# Mutating a minibinder against a DRTGG domain-containing protein

The target was a DRTGG domain-containing protein from Desulfarculus sp.

Target sequence: MTLHQIVGHLEAEVLAYPEGLDRVVTHAQGSDLMSDVLAFSHPNCLLITGLANHQVIRTAEVAGLLGVVVVRSKRPAEAVILLAQECEVPLLSTRLGMFDACGTLFTHGIRGMSDLARPSHK

Starting binder sequence: SNPLADEIIELAKKQRDELLKWLDESPENAEKFKEEVKNGNFSKKQLEKLKTVFEVFEDENEDYPHLKEGIKRIIEFIEELIKQQ

The predicted pose of the binder on its target:
Amino acid sequence: MTLHQIVGHLEAEVLAYPEGLDRVVTHAQGSDLMSDVLAFSHPNCLLITGLANHQVIRTAEVAGLLGVVVVRSKRPAEAVILLAQECEVPLLSTRLGMFDACGTLFTHGIRGMSDLARPSHK
Amino acid sequence: SNPLADEIIELAKKQRDELLKWLDESPENAEKFKEEVKNGNFSKKQLEKLKTVFEVFEDENEDYPHLKEGIKRIIEFIEELIKQQ
């Protein structure tokens, strides 16, 4: 599923780096704990978060995330939006809460990070 | 671009609890970690990645002042190395 299709499913606004919307997403995680995001990084992972600060963008860059979704219609400061564009991190905003956003993506075939921890996958 | 530097970055990301416990065990361990960074031949971009990891740790360990101080000293050292690039 591309980020472009995810924008549709979440009724999201694209705040930064629309150039990355053709990226294919297979897995997602919902987290407000950035050290967990760093520890469980995955090349095809989308982050769903309630945080809207610059550290989210830095974490996404370091973790190699495909993009970030901010929930509850939060709008990051303009400096954070510009940082996301500079770091080539797609930044989306949805009115949905975290559980609803995660659940919506799960019903459309996006899997959680626990699916990757299984021995047969590695 | 240096494989040792990337290995240190991945260790910090993946073995967070072990690294933080080790840093908390002795002030000398922060100094040992600084030596590993100094000798790891980090690029500016690799130093910025490592700095981000430790900034996340600093933010999330605000209630542990001894550990936070060690983390802060490592961040300051990384910033000094970035300036020398």

All structures and binding effects described here came from computation rather than measurement.

## The binder's fourth helix and its neighbours

The first trial changed the starting binder's Thr52 to Ser and Val53 to Ile. According to the structural model, the pair decreased binding to the target. Both positions lay in the fourth helix. Thr52 had rested against the target's Arg58 and Val62, which serine, a methyl group smaller, only grazed. Ile53 kept the target's Leu38 and added Val62, so the loss at 52 may have outweighed the gain beside it. The starting design remained the incumbent.

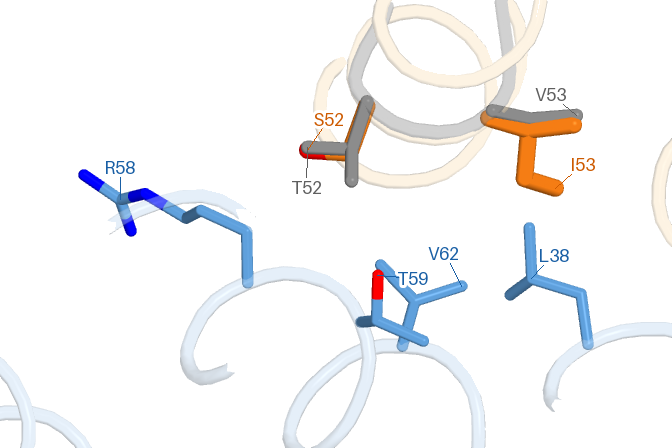
Thr52 to Ser and Val53 to Ile beside the target's Leu38, Arg58 and Val62, with old side chains gray, new ones orange and target residues blue. These views use one predicted model apiece and draw its polar contacts as dashes; the text counts only contacts that most of the models share.

The second trial combined Lys13 to Arg, Lys14 to Met and Lys49 to Asn. For binding, the set was predicted to be detrimental, and it was dropped. In the first helix, Arg13 stayed against the target's Leu38, but its backbone hydrogen bond moved from the target's Val62 to Leu38. Met14 still touched the target's Ala39 but lost the lysine's hydrogen bonds to that residue's backbone and to Ser41. Asn49, in the fourth helix, retained the target's Val62, and the binder's Lys45 gained a salt bridge to the target's Glu61. The missing hydrogen-bond donor at 14 was a plausible cause.

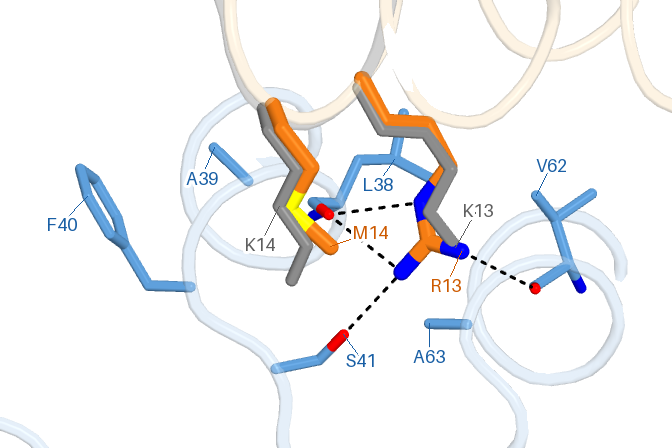
Lys13 to Arg and Lys14 to Met near the target's Leu38, Ala39, Ser41 and Val62.

The variant with Thr52 to Asp and Phe57 to Leu was thought to leave the binder far less able to bind, and was rejected. It could not be placed reliably on the target. Aspartate would have brought a charge beside the target's nonpolar Val62, while leucine removed the ring that had covered the target's Ser35. Either could have been responsible.

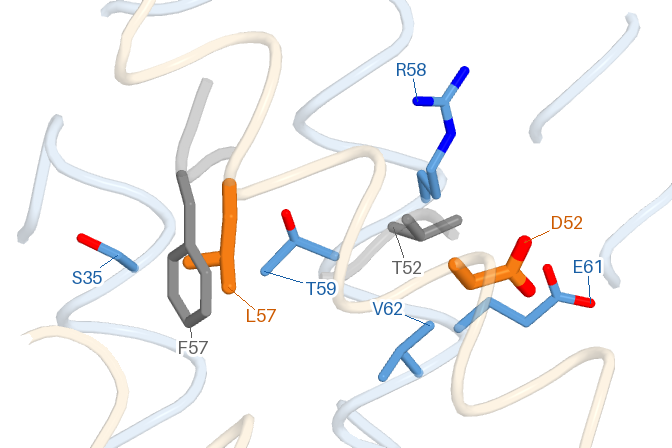
Thr52 to Asp and Phe57 to Leu with the target's Ser35, Arg58 and Val62.

The fourth trial changed Asp59 to Thr and Glu69 to Ala. Our calculations indicated that this favored complex formation, and the variant became the incumbent. Asp59, in the fourth helix, had only brushed the target's Gln55, whereas threonine formed a hydrogen bond with it. The binder's Glu55 also gained a backbone hydrogen bond to that glutamine, whose amide can both donate and accept. Position 69, in the fifth helix, had no persistent target contact before or after. The new bonds offered the simplest explanation, although the mutations were not separated.

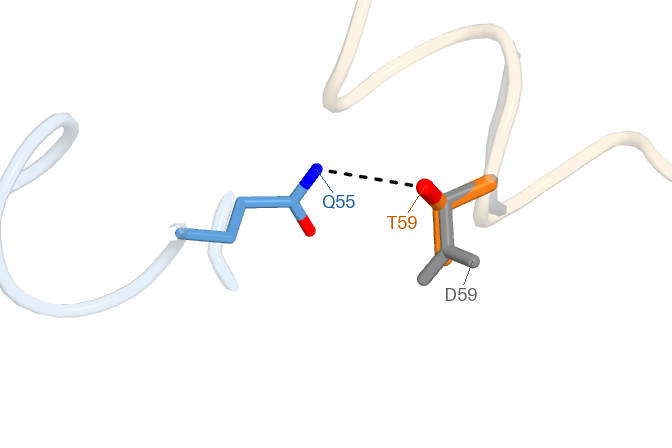
Asp59 to Thr beside the target's Gln55.

Thr52 to Glu, Val53 to Phe and Val56 to Arg came next. According to the model, they decreased binding, and none was kept. Val56 had nestled among the target's Met34, Ser35, Leu38 and Gln55. The variant adopted a different pose, in which Arg56 formed a salt bridge with the target's Glu86, Phe53 lay against the target's Leu82 and Glu86, and Glu52 had no lasting partner. The original, largely nonpolar patch probably could not accommodate these larger or charged side chains.

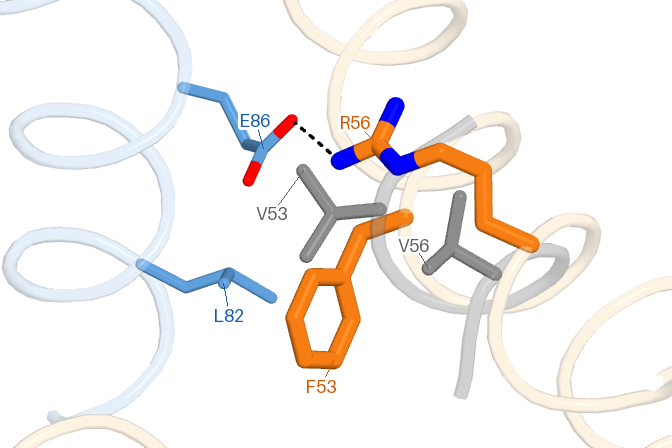
Val56 to Arg and Val53 to Phe near the target's Leu82 and Glu86, with the old binder laid onto the new pose.

## The surface around the target's Ser35 and Val62

The sixth trial paired Arg16 to Asn with Phe57 to Glu. For binding, this was computed to be detrimental, and the incumbent stood. From the second helix, Arg16 had lain against the target's Ser35, hydrogen-bonded to it and formed a salt bridge with Asp36. The short, neutral asparagine kept none of this. Glu57 left the target's Ser35 for a salt bridge with Lys122, which apparently did not compensate.

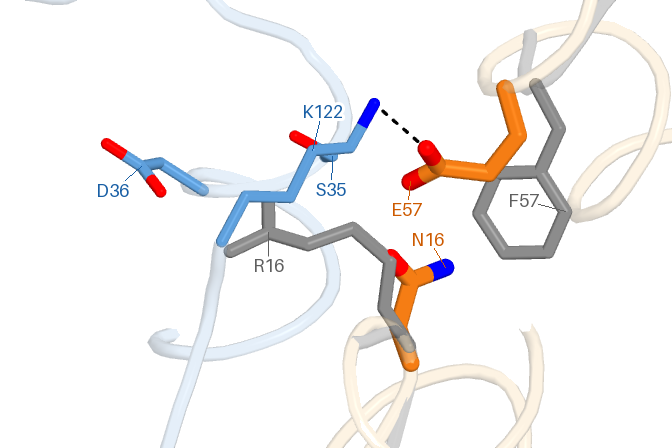
Arg16 to Asn and Phe57 to Glu with the target's Ser35, Asp36 and Lys122.

A variant carrying Lys13 to Tyr, Arg16 to Lys and Val56 to Leu was expected to be much less able to bind, and was discarded. Lys16 preserved the arginine's interactions, Tyr13 touched the target's Leu38 and Val62, and the binder's Lys14 gained a hydrogen bond to the backbone of the target's Ser41. However, Leu56 lost the target's Ser35, and the binder's Val53 lost the target's Leu38. The longer leucine may have disturbed the fit of the helix, though these modest shifts did not fully explain so large a decline.

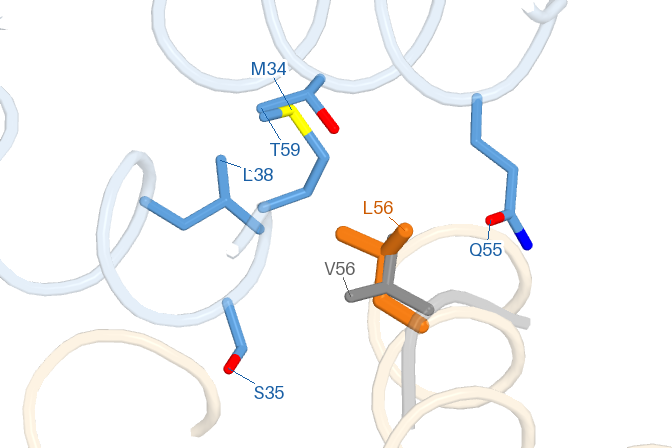
Val56 to Leu among the target's Met34, Ser35, Leu38 and Gln55.

For Lys49 to Arg with Glu55 to Asp, our calculations indicated an essentially neutral effect on complex formation, so the incumbent was retained. Arg49 stayed against the target's Val62 and added a hydrogen bond to its backbone. Asp55 kept the backbone hydrogen bond to the target's Gln55. Both mutations conserved charge, and the extra bond brought no evident benefit.

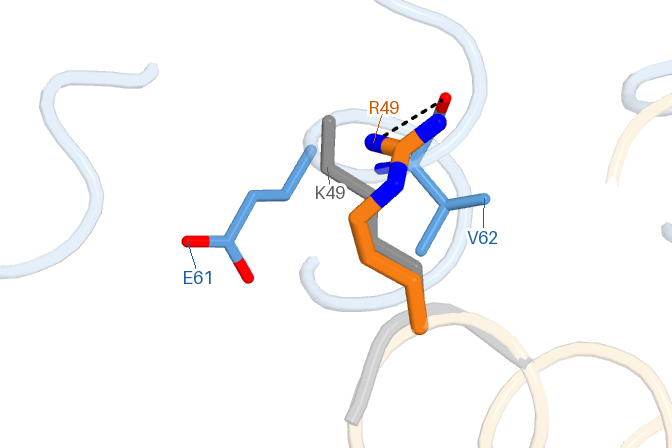
Lys49 to Arg beside the target's Glu61 and Val62.

The ninth trial introduced Arg16 to Glu and Val56 to Ile. According to the structural model, binding decreased, and the pair was set aside. Glu16 still hydrogen-bonded to the target's Ser35, but a negative charge now replaced the salt-bridge partner of the target's Asp36. Ile56 kept the valine's contacts and added the target's Thr59, while contact with the target's Val62 passed from the binder's Lys49 to Lys13. The charge reversal seemed the likelier cause.

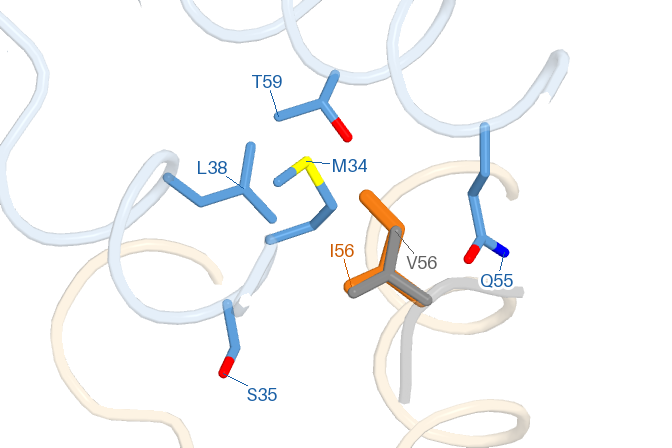
Val56 to Ile among the target's Met34, Ser35, Leu38, Gln55 and Thr59.

## The binder's Glu60 and its surroundings

The tenth trial combined Lys13 to Arg, Thr52 to Ile and Glu60 to Arg. For binding, the set was predicted to be strongly detrimental, and it was not adopted. Glu60, in the fourth helix, had lain against the target's Leu33 and Ser35, hydrogen-bonding to the backbone of Met34 and Ser35 and to the serine side chain. Arginine, a donor rather than an acceptor, merely skimmed this site, and the binder's Arg16 also lost the target's Ser35 and Asp36. These losses probably dominated, since Ile52 retained the target's Arg58 and Val62, and Arg13 gained Ala63 and hydrogen bonds to the target's backbone at Leu38 and Val62.

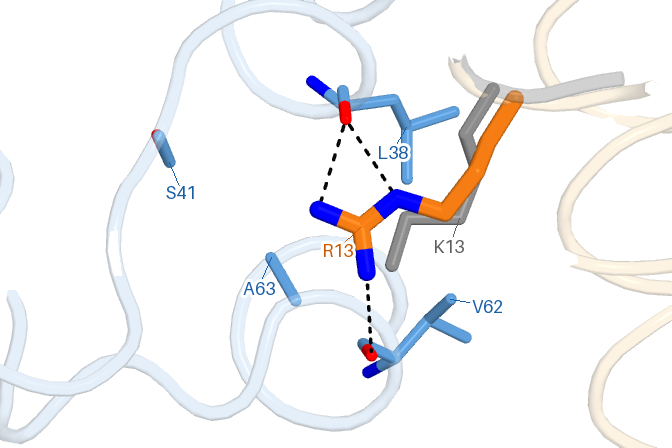
Lys13 to Arg near the target's Leu38, Val62 and Ala63.

The variant with Val56 to Ala and Glu60 to Ser was thought to be far less able to bind, and the incumbent stayed. No dependable bound arrangement emerged. Alanine presumably underfilled the patch around the target's Met34 and Leu38, while serine was probably too short to reach the backbone that glutamate had engaged.

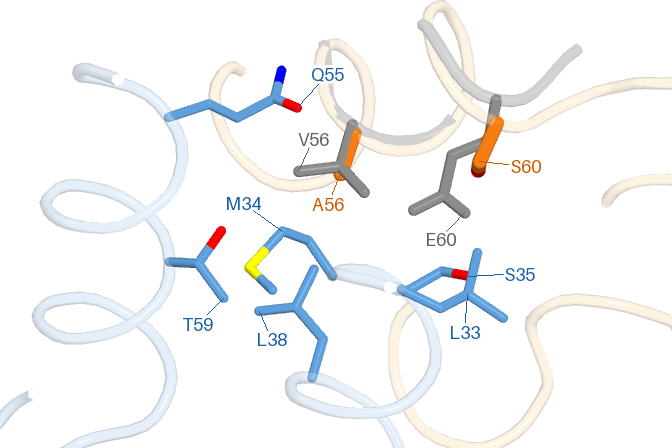
Val56 to Ala and Glu60 to Ser near the target's Leu33, Met34, Ser35 and Leu38, with the variant laid onto the earlier design's pose.

Val56 to Ala was then paired with Glu60 to Pro. Our calculations indicated that this strongly disfavored complex formation, and it too was rejected. The pose was again uncertain. Proline has no side-chain acceptor and can distort a helix, but because Ala56 appeared in both trials, the cost at 60 could not be separated.

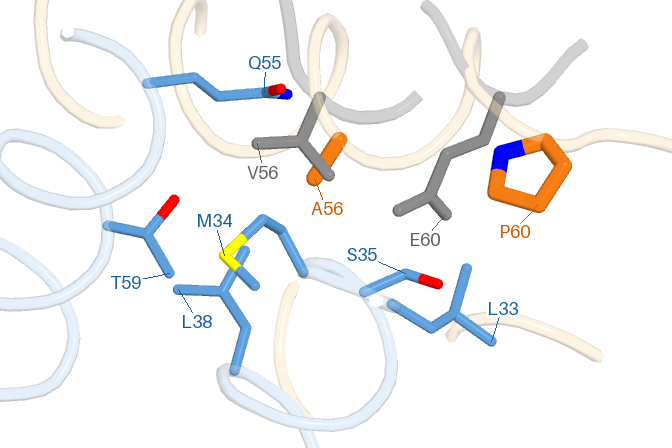
Val56 to Ala and Glu60 to Pro near the target's Leu33, Met34, Ser35 and Leu38.

The thirteenth trial made Lys13 to Phe, Phe57 to Trp and Glu60 to Phe. According to the model, these greatly decreased binding, and none was carried forward. The variant had no trustworthy position on the target. Phe60 could not reproduce the glutamate's hydrogen bonds, and the added aromatic bulk may have crowded the target's Ser35 and Leu38.

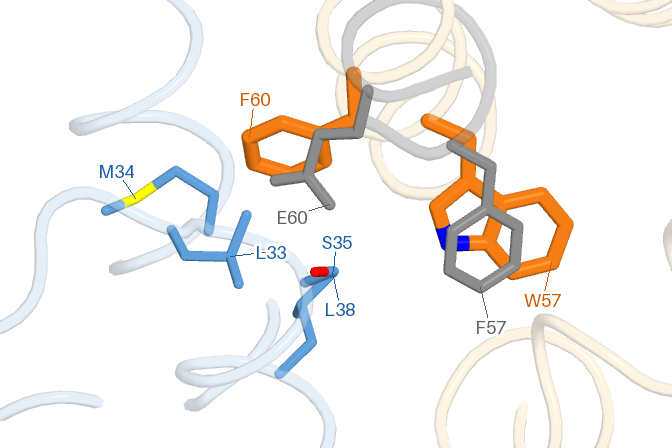
Glu60 to Phe and Phe57 to Trp beside the target's Leu33, Met34, Ser35 and Leu38.

For binding, Thr52 to Ala together with Glu60 to Asp was computed to be highly detrimental, leaving the incumbent in place. The complex could not be modelled with confidence. Aspartate kept the charge but was a methylene group shorter, suggesting that reach mattered at 60. Alanine also removed much of the side chain facing the target's Arg58 and Val62, however, and may have shared the blame.

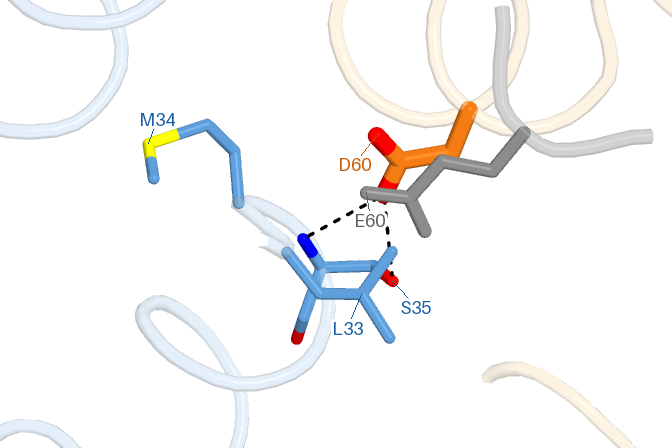
Glu60 to Asp beside the target's Leu33, Met34 and Ser35.

## The binder's first helix and the edges of the interface

The variant combining Lys13 to Arg, Lys14 to Arg and Val53 to Ile was thought to be better able to bind, and became the incumbent. Arg13 kept the target's Leu38, added a hydrogen bond to its backbone and reached Ala63. Arg14 retained the lysine's interactions with the target's Ala39 and extended to the Ser41 backbone and Pro119, both in loops. Ile53 bridged the target's Leu38 and Val62. Arginine's long side chain and broad array of donors plausibly suited these exposed backbone carbonyls. Arg13 and Ile53 had each appeared in poorer variants, a reminder that an outcome belonged to the whole combination.

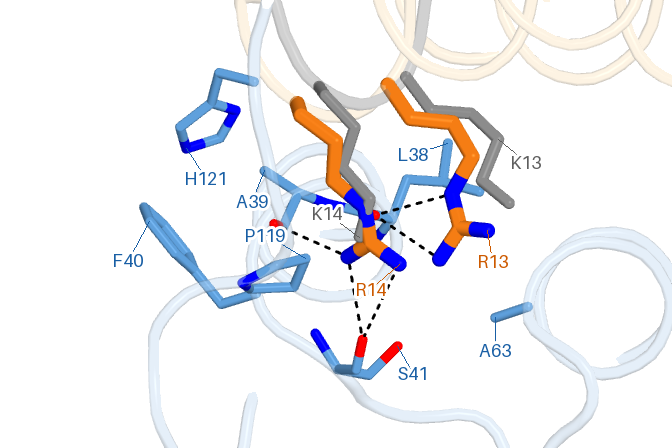
Lys14 to Arg and Lys13 to Arg with the target's Leu38, Ala39, Ser41, Ala63 and Pro119.

The sixteenth trial returned Ile53 to Val and changed Glu55 to Asp. Our calculations indicated that this was roughly neutral toward complex formation, and the incumbent kept Ile53. Val53 lost the target's Val62, and the binder's Arg13 lost the target's Ala63. Asp55 made a backbone hydrogen bond to the target's Gln55, which Glu55 now only grazed. Unless these effects cancelled, the preceding gain owed more to the arginines than to isoleucine.

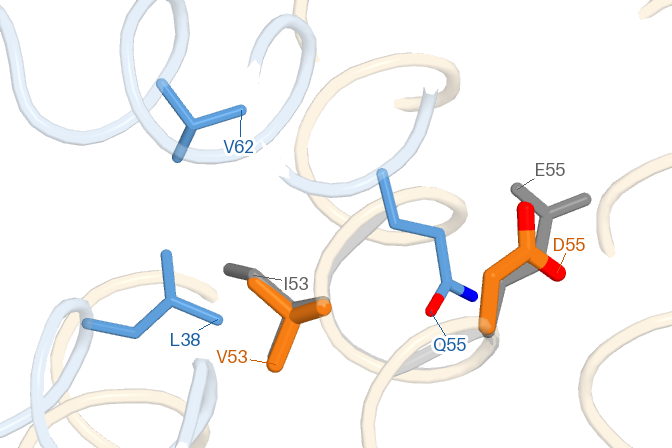
Ile53 to Val and Glu55 to Asp with the target's Leu38, Gln55 and Val62.

Asn41 to Gly, Glu55 to Asp and Glu76 to Lys followed. According to the structural model, they decreased binding, and they were not kept. Asp55 again made its backbone hydrogen bond to the target's Gln55. Neither position 41, in a binder loop, nor 76, in the fifth helix, held a consistent target contact before or after. The contacts did not explain the decline, although Asp55's presence in neutral variants pointed toward the other mutations.

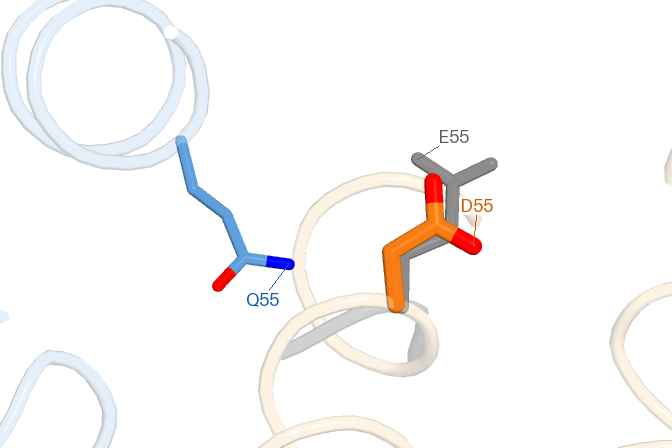
Glu55 to Asp beside the target's Gln55.

The eighteenth trial combined Arg16 to Glu, Lys49 to Asn and Phe57 to His. For binding, this was predicted to be severely detrimental, and the incumbent stood. Glu16 kept a hydrogen bond to the target's Ser35 but forfeited the salt bridge with Asp36, and the smaller, more polar His57 scarcely reached that serine. Asn49 retained the target's Val62, and the binder's Lys45 again paired with the target's Glu61. Weakening both contacts around the target's Ser35 and Asp36 probably explained the loss.

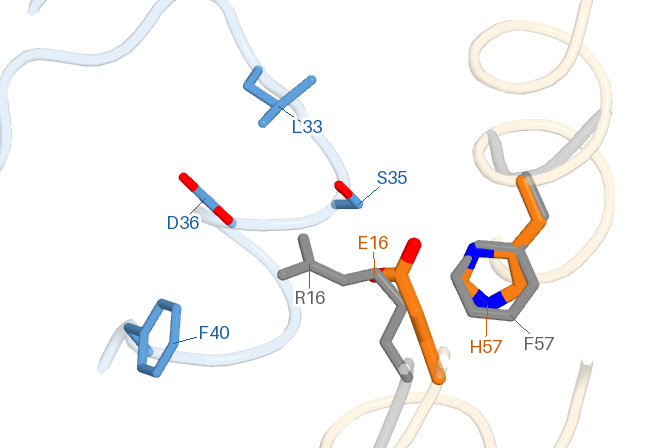
Arg16 to Glu and Phe57 to His near the target's Leu33, Ser35, Asp36 and Phe40.

## What the target wanted from a binder

The best design came from the fifteenth trial and carried Lys13 to Arg, Lys14 to Arg, Val53 to Ile, Asp59 to Thr and Glu69 to Ala. It was predicted to bind far better than the starting design, with a confidently modelled interface.

Final binder sequence: SNPLADEIIELARRQRDELLKWLDESPENAEKFKEEVKNGNFSKKQLEKLKTIFEVFETENEDYPHLKAGIKRIIEFIEELIKQQ

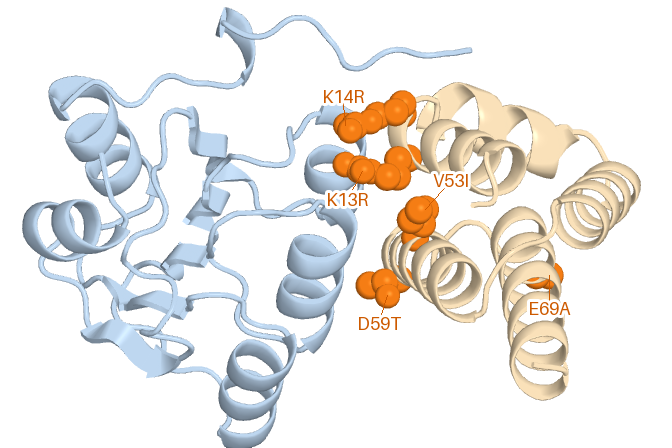
The final complex, with the target pale blue, the binder pale orange and side chains that differ from the start shown as orange spheres.

Because mutations were always made in groups, each preference remained an inference. In the binder's fourth helix, the predictions favored Glu60, a long acceptor for the target's backbone at Met34 and Ser35, and Val56, a compact nonpolar residue against the target's Met34 and Leu38. Every variant that altered either position fared worse. They also favored Phe57 over the target's Ser35, Thr52 against Arg58 and Val62, isoleucine or valine at 53 against Leu38, and Thr59 as a hydrogen-bonding partner for Gln55.

From the first two helices, the predictions favored arginines at 13 and 14, donating to the target's backbone at Leu38, Ala39 and Ser41, and Arg16 opposite the target's Asp36. Conservative exchanges at binder positions 49 and 55 appeared tolerable. The changes to avoid were shortening or reversing the charge of the binder's Glu60, placing a charged or differently sized residue at 56, shrinking or acidifying 52, replacing Phe57, and removing the positive charge from 14 or 16.